Engineer: The target is a bacterial phosphoribosylglycinamide formyltransferase, possibly a single domain of it, and the binder is a nanobody.

Target sequence: MIFLMEREIKLETDNLASQIKYLAALDGFTVTKVKEKVNKKYQKTDSNRNLSNKFRNKTLRVSELVELLDILDYDIYIHKR

Starting nanobody: QVQLQESGGGLVQAGGSLRLSCAASGRSITDFIMGWYRQAPGKEREFVATIGPEDVTRYADSVKGRFTISRDNAKNTVYLQMNSLKPEDTAVYYCAALDYARLPDLDDDEYGFNYWGQGTQVTVSS

Predicted complex (target, then binder):
Amino acid sequence: MIFLMEREIKLETDNLASQIKYLAALDGFTVTKVKEKVNKKYQKTDSNRNLSNKFRNKTLRVSELVELLDILDYDIYIHKR
Amino acid sequence: QVQLQESGGGLVQAGGSLRLSCAASGRSITDFIMGWYRQAPGKEREFVATIGPEDVTRYADSVKGRFTISRDNAKNTVYLQMNSLKPEDTAVYYCAALDYARLPDLDDDEYGFNYWGQGTQVTVSS
């Protein structure tokens, strides 16, 4: 069961793009391919270039992050410290 | 800088098994996500399997339950055990490595694995 090998990932503002690339690479995808799958599933048309700019400028919406992670079979949880 | 060399390909009857090896030199495979890809004539290169930190593995749906990726860090070698082979598995199989400590910028959204072997032919006959 692959779930027993996975750990929680702490998302970081300064490393978010690299974190998403890493998770995509594990599934054999580029981030471009993940965005293509998001567009198909969620009926979106925005470009991969636009996504790259959002990561660089730290303007990615939370809803967009959830969609990317959904394609990669990840959920987001909020834990009170 | 890492160099990758595949071996173990060949001709096998449907239902048979093969084990591919990917020997790495120059750097430790523990610095990378290691993977196997394949390309059949006239088709796009296709993801087969990856192994990453803590031996986290992923598989394409078409090979789940039949193929197993593994590694031997002491030998700096990655393996692909292929069981219950089908004619549809016929392809050139490529070993690949991605340095996850130096992930590329997002400016080029077509980034894939950085390092590739020469490939090894697997042919599955009926």

Where is the site?

Analyst: It centers on the target's helical stretch from S18 to D27 and the loop that follows, with Y74 nearby. Numbering is sequential along each chain, not an antibody scheme. Every structure and binding effect here is computed, not measured in a laboratory.

Engineer: What does D109S do in the nanobody's CDR3?

Analyst: It is predicted to be neutral. The aspartate only grazes target T30, and serine finds no lasting partner, so the charge seems dispensable. The starting sequence remains the working design.

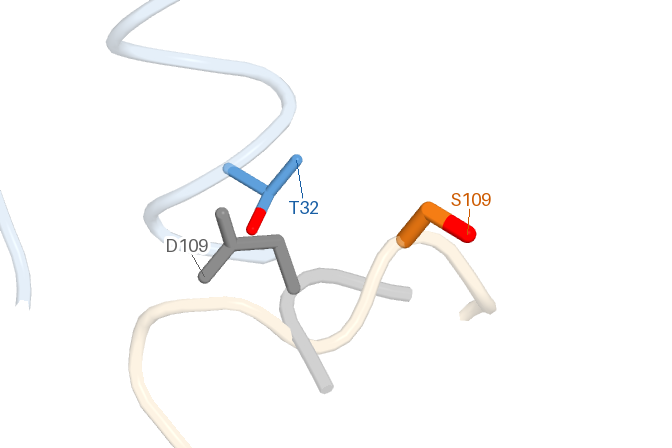
D109S near target T32, with the old binder laid onto the new pose, the old side chain gray, the new one orange and the target blue. In every panel, a dashed line is a polar contact in that particular model; the discussion ignores those that don't recur across predictions.

Engineer: And D109G, removing that side chain altogether?

Analyst: Predicted binding is again about the same. Glycine has no steady contact, and although binder D107 gains a hydrogen bond to target T32, the mutation is not kept.

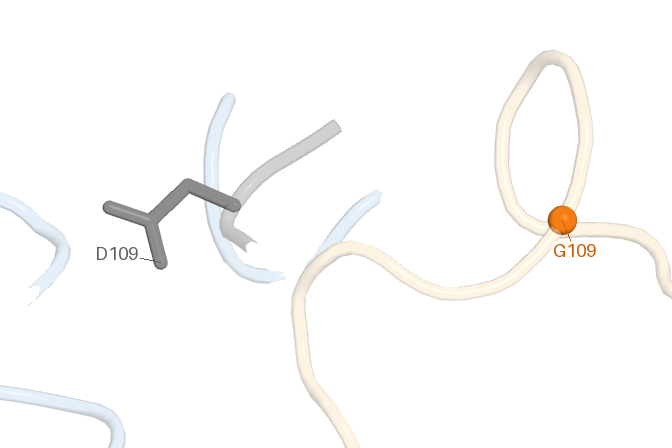
D109G, with the old binder laid onto the new pose and no target residue close enough to draw.

Engineer: What about Y111S, also in CDR3?

Analyst: This variant is predicted to bind no better or worse, and is set aside. Both residues merely brush target T30, suggesting that the aromatic ring contributes little.

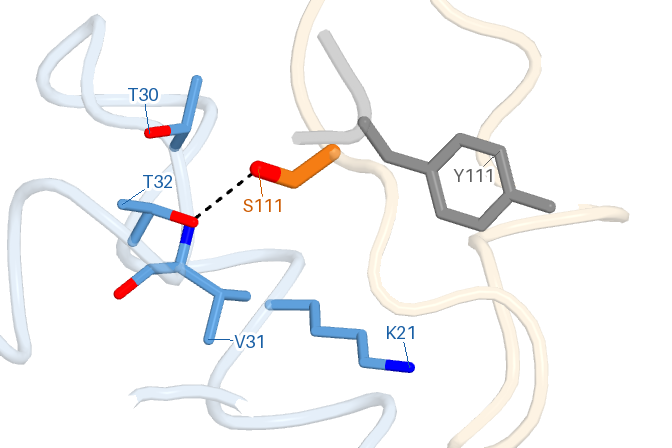
Y111S with target K21, T30, V31 and T32.

Engineer: L98D puts a charge into CDR3. How does it fare?

Analyst: The prediction is neutral, so leucine stays. Where leucine hardly reaches target A25, aspartate rests against it and forms a salt bridge with target K21. Binder I33 also gains contact with A25. The cost of stripping water from the charges may cancel these gains.

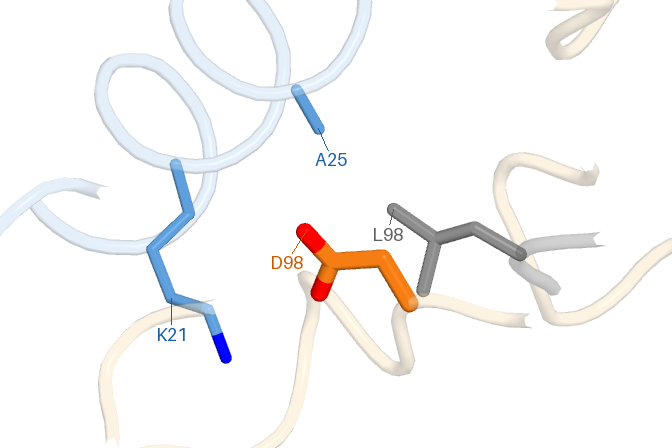
L98D with target K21 and A25.

Engineer: And G52A in CDR2?

Analyst: It is predicted to leave the complex about as stable, and is not retained. Glycine skims target L26, whereas alanine's methyl meets target Y22, and binder V56 picks up target L4. The contacts don't explain why this brings no benefit.

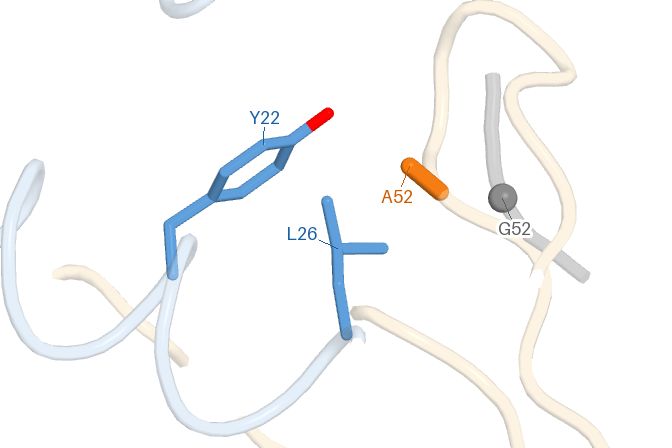
G52A with target Y22 and L26.

Engineer: What happens with I33L in CDR1 together with D109S?

Analyst: The pair is predicted to be beneficial, and both enter the working design. Isoleucine lies against target Y22, while leucine also reaches A25 and L26. Branching farther from the backbone may suit this hydrophobic helix face. Position 109 still only grazes target T30, and D109S alone is neutral, which points to I33L, though it is not tested separately.

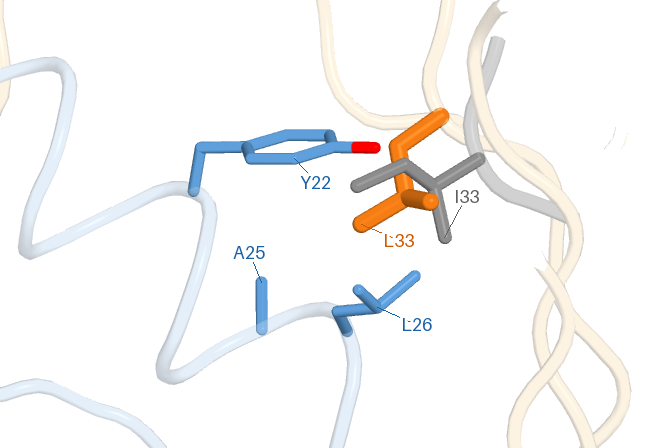
I33L with target Y22, A25 and L26.

Engineer: How about R58N in CDR2 with Y111L in CDR3?

Analyst: That variant is predicted to bind far worse, and neither mutation is kept. Arginine lies against target L26, forms a salt bridge with D27 and hydrogen bonds to Y74, while binder Y111 scarcely meets target T30. The variant cannot be placed reliably, so its contacts are unknown. Losing arginine's reach and charge is a plausible cause, but this pair doesn't separate the mutations.

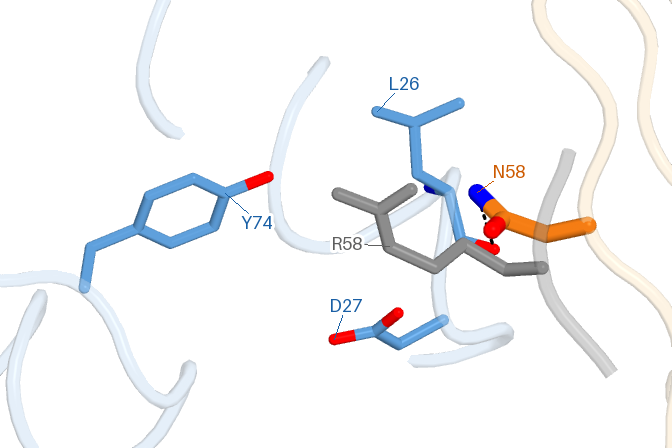
R58N with target L26, D27 and Y74.

Engineer: What does L106V do in CDR3?

Analyst: It is predicted to be neutral, so L106 remains. The shorter valine keeps the backbone hydrogen bond to target T32 and the packing with S52, but exchanges V31 and F55 for N48. Binder R58 trades its hydrogen bond to target Y74 for a salt bridge with E6. These exchanges may roughly balance.

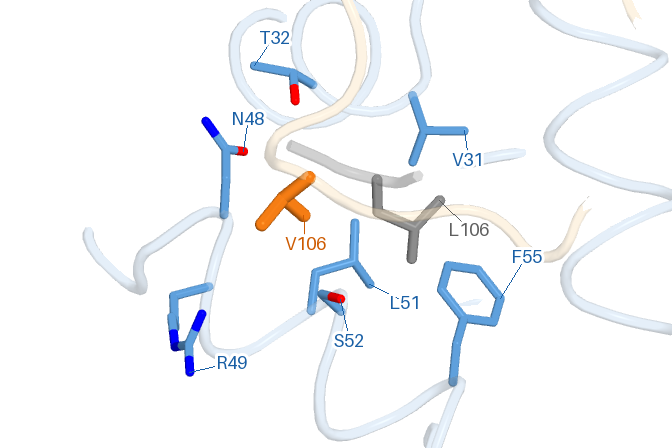
L106V with target V31, T32, N48, S52 and F55 among its neighbors.

Engineer: And R58H on its own?

Analyst: It is predicted to destabilize the complex severely, and arginine stays. No trustworthy pose emerges. Histidine is shorter and mostly uncharged, so it probably cannot replace arginine's links to target L26, D27 and Y74. The same reasoning fits asparagine, and here position 58 alone accounts for the loss.

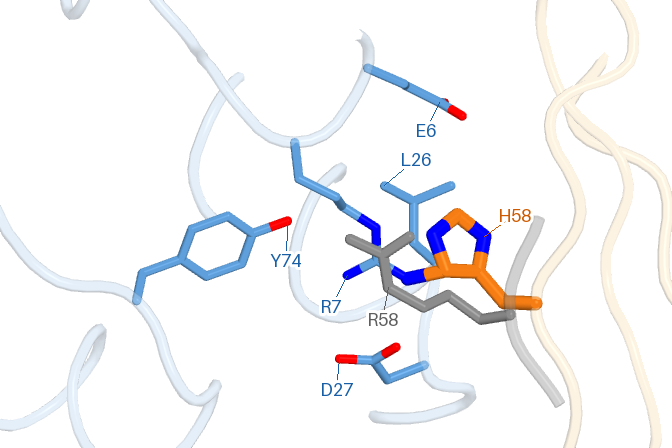
R58H with target E6, R7, L26, D27 and Y74.

Engineer: What comes of shortening a CDR3 acid with E110D?

Analyst: Predicted binding is essentially unchanged, and the mutation is left out. Neither acid holds a steady contact. Binder L106 gains packing with target L51, and binder D108 with target T32, without evident benefit.

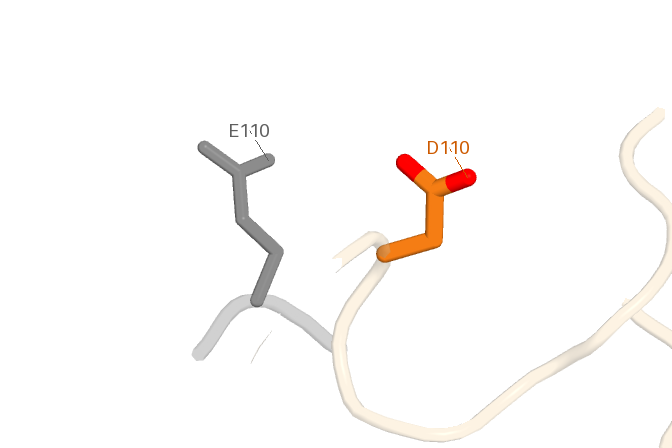
E110D, with no target residue close enough to draw.

Engineer: And V56I in CDR2?

Analyst: This too is predicted to be neutral, so valine stays. Valine sits against target L26, while the larger isoleucine only skims it, suggesting that this particular contact matters little.

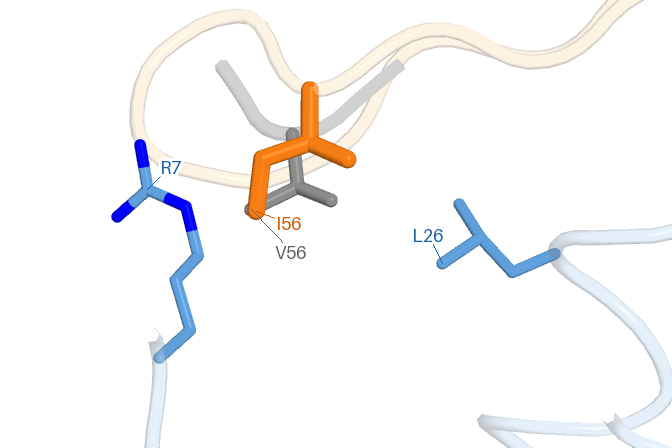
V56I with target R7 and L26.

Engineer: How does G112P in CDR3 fare?

Analyst: It is predicted to stabilize the complex and joins the working design. Glycine makes only glancing contact with target K21 and T30, whereas proline nestles against A25, G28, F29 and T30, where the helix gives way to the loop. Binder framework residue Y37 gains a hydrogen bond to the target's G28 backbone, and binder L103 packs against target K21. The ring probably fills space and may also stiffen CDR3.

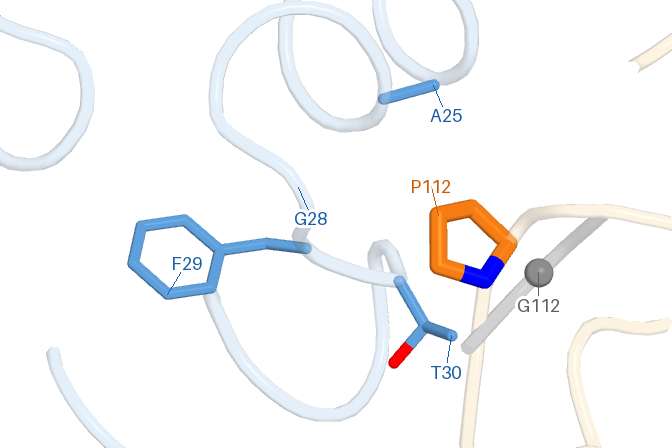
G112P with target A25, G28, F29 and T30.

Engineer: What about T50L in CDR2 combined with E110S in CDR3?

Analyst: The combination is predicted to be strongly deleterious and is dropped. Threonine both packs against target L26 and hydrogen bonds to its backbone, while binder E110 just brushes target T30. There is no dependable pose for the variant. Leucine lacks the hydroxyl and may crowd the site, but a contribution from E110S cannot be excluded.

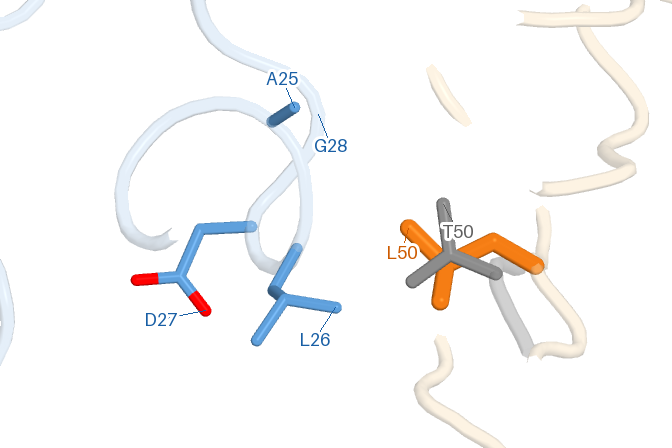
T50L with target A25, L26, D27 and G28.

Engineer: And P53L in CDR2?

Analyst: This variant is predicted to bind better and becomes the working design. Like proline, leucine lies against target Y22, but it adds a backbone hydrogen bond to that residue. Binder L103 also gains packing with Y22. Replacing proline frees a backbone NH and relaxes the loop's geometry, either of which could permit the bond.

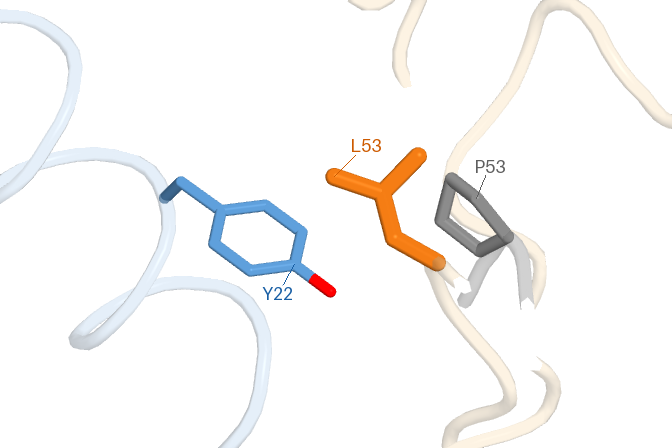
P53L with target Y22.

Engineer: What do L103N and D108H do together in CDR3?

Analyst: Their predicted effect is neutral, and neither is carried forward. Asparagine gives up leucine's packing with target S18, K21 and Y22, keeps the backbone hydrogen bond to K21 and adds one to S18. Histidine loses aspartate's faint contact with target T32. Elsewhere, binder L33 meets target Y22, binder L106 meets target V31, and binder D105 forms a salt bridge with target R56, perhaps compensating for the lost packing.

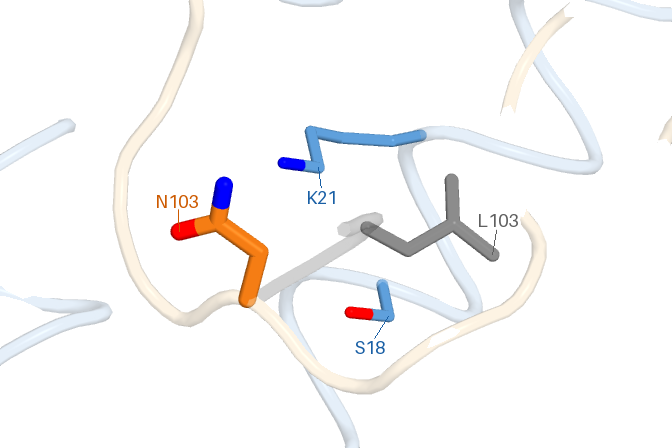
L103N with target S18 and K21, the old binder laid onto the new pose.

Engineer: And P112I?

Analyst: It is predicted to be deleterious, so proline stays. Isoleucine retains target A25 but loses G28, F29 and T30, and binder Y37 loses its bond to G28. Binder D108 gains packing with target V31 and backbone hydrogen bonds to V31 and T32, apparently too little to compensate. With both glycine and isoleucine trailing proline, ring shape seems to matter more than bulk.

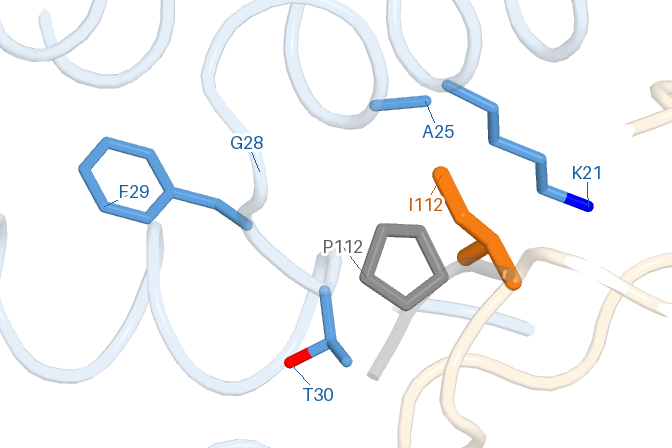
P112I with target K21, A25, G28, F29 and T30.

Engineer: Which design ranks highest overall?

Analyst: The one carrying I33L, P53L, D109S and G112P. It is predicted to bind far better than the start, with moderate confidence in the modelled interface.

Its sequence: QVQLQESGGGLVQAGGSLRLSCAASGRSITDFLMGWYRQAPGKEREFVATIGLEDVTRYADSVKGRFTISRDNAKNTVYLQMNSLKPEDTAVYYCAALDYARLPDLDDSEYPFNYWGQGTQVTVSS

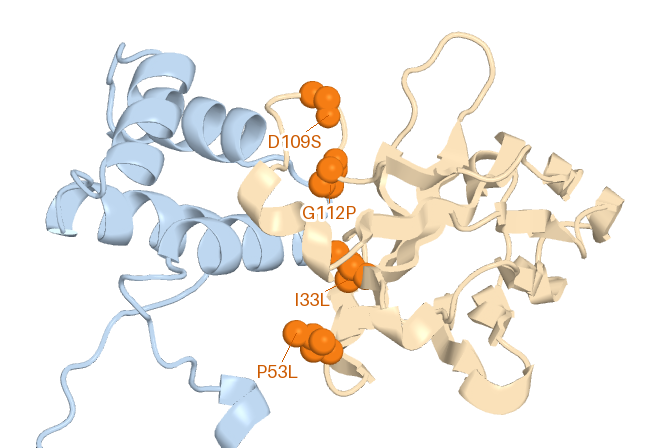
The whole final complex, with the target pale blue, the binder pale orange and side chains that differ from the start as orange spheres.

Engineer: So what does this target want from a binder?

Analyst: The predictions favor hydrophobic cover for the target's helix: binder L33 against A25 and L26, L53 and Y100 against Y22, and L103 along S18, K21 and Y22. At the adjoining loop they favor a compact proline at binder position 112, with framework Y37 and F47 meeting target G28. The binder's polar anchors appear to be a long, positive R58 for target D27 and a small, hydroxyl-bearing T50 for the target's L26 backbone.

They disfavor shorter, uncharged residues at binder position 58, proline at 53, glycine or isoleucine at 112 and, less certainly, leucine at 50. Single mutations at 109 to 111 make little difference, and an extra salt bridge or packing contact does not by itself ensure better predicted binding.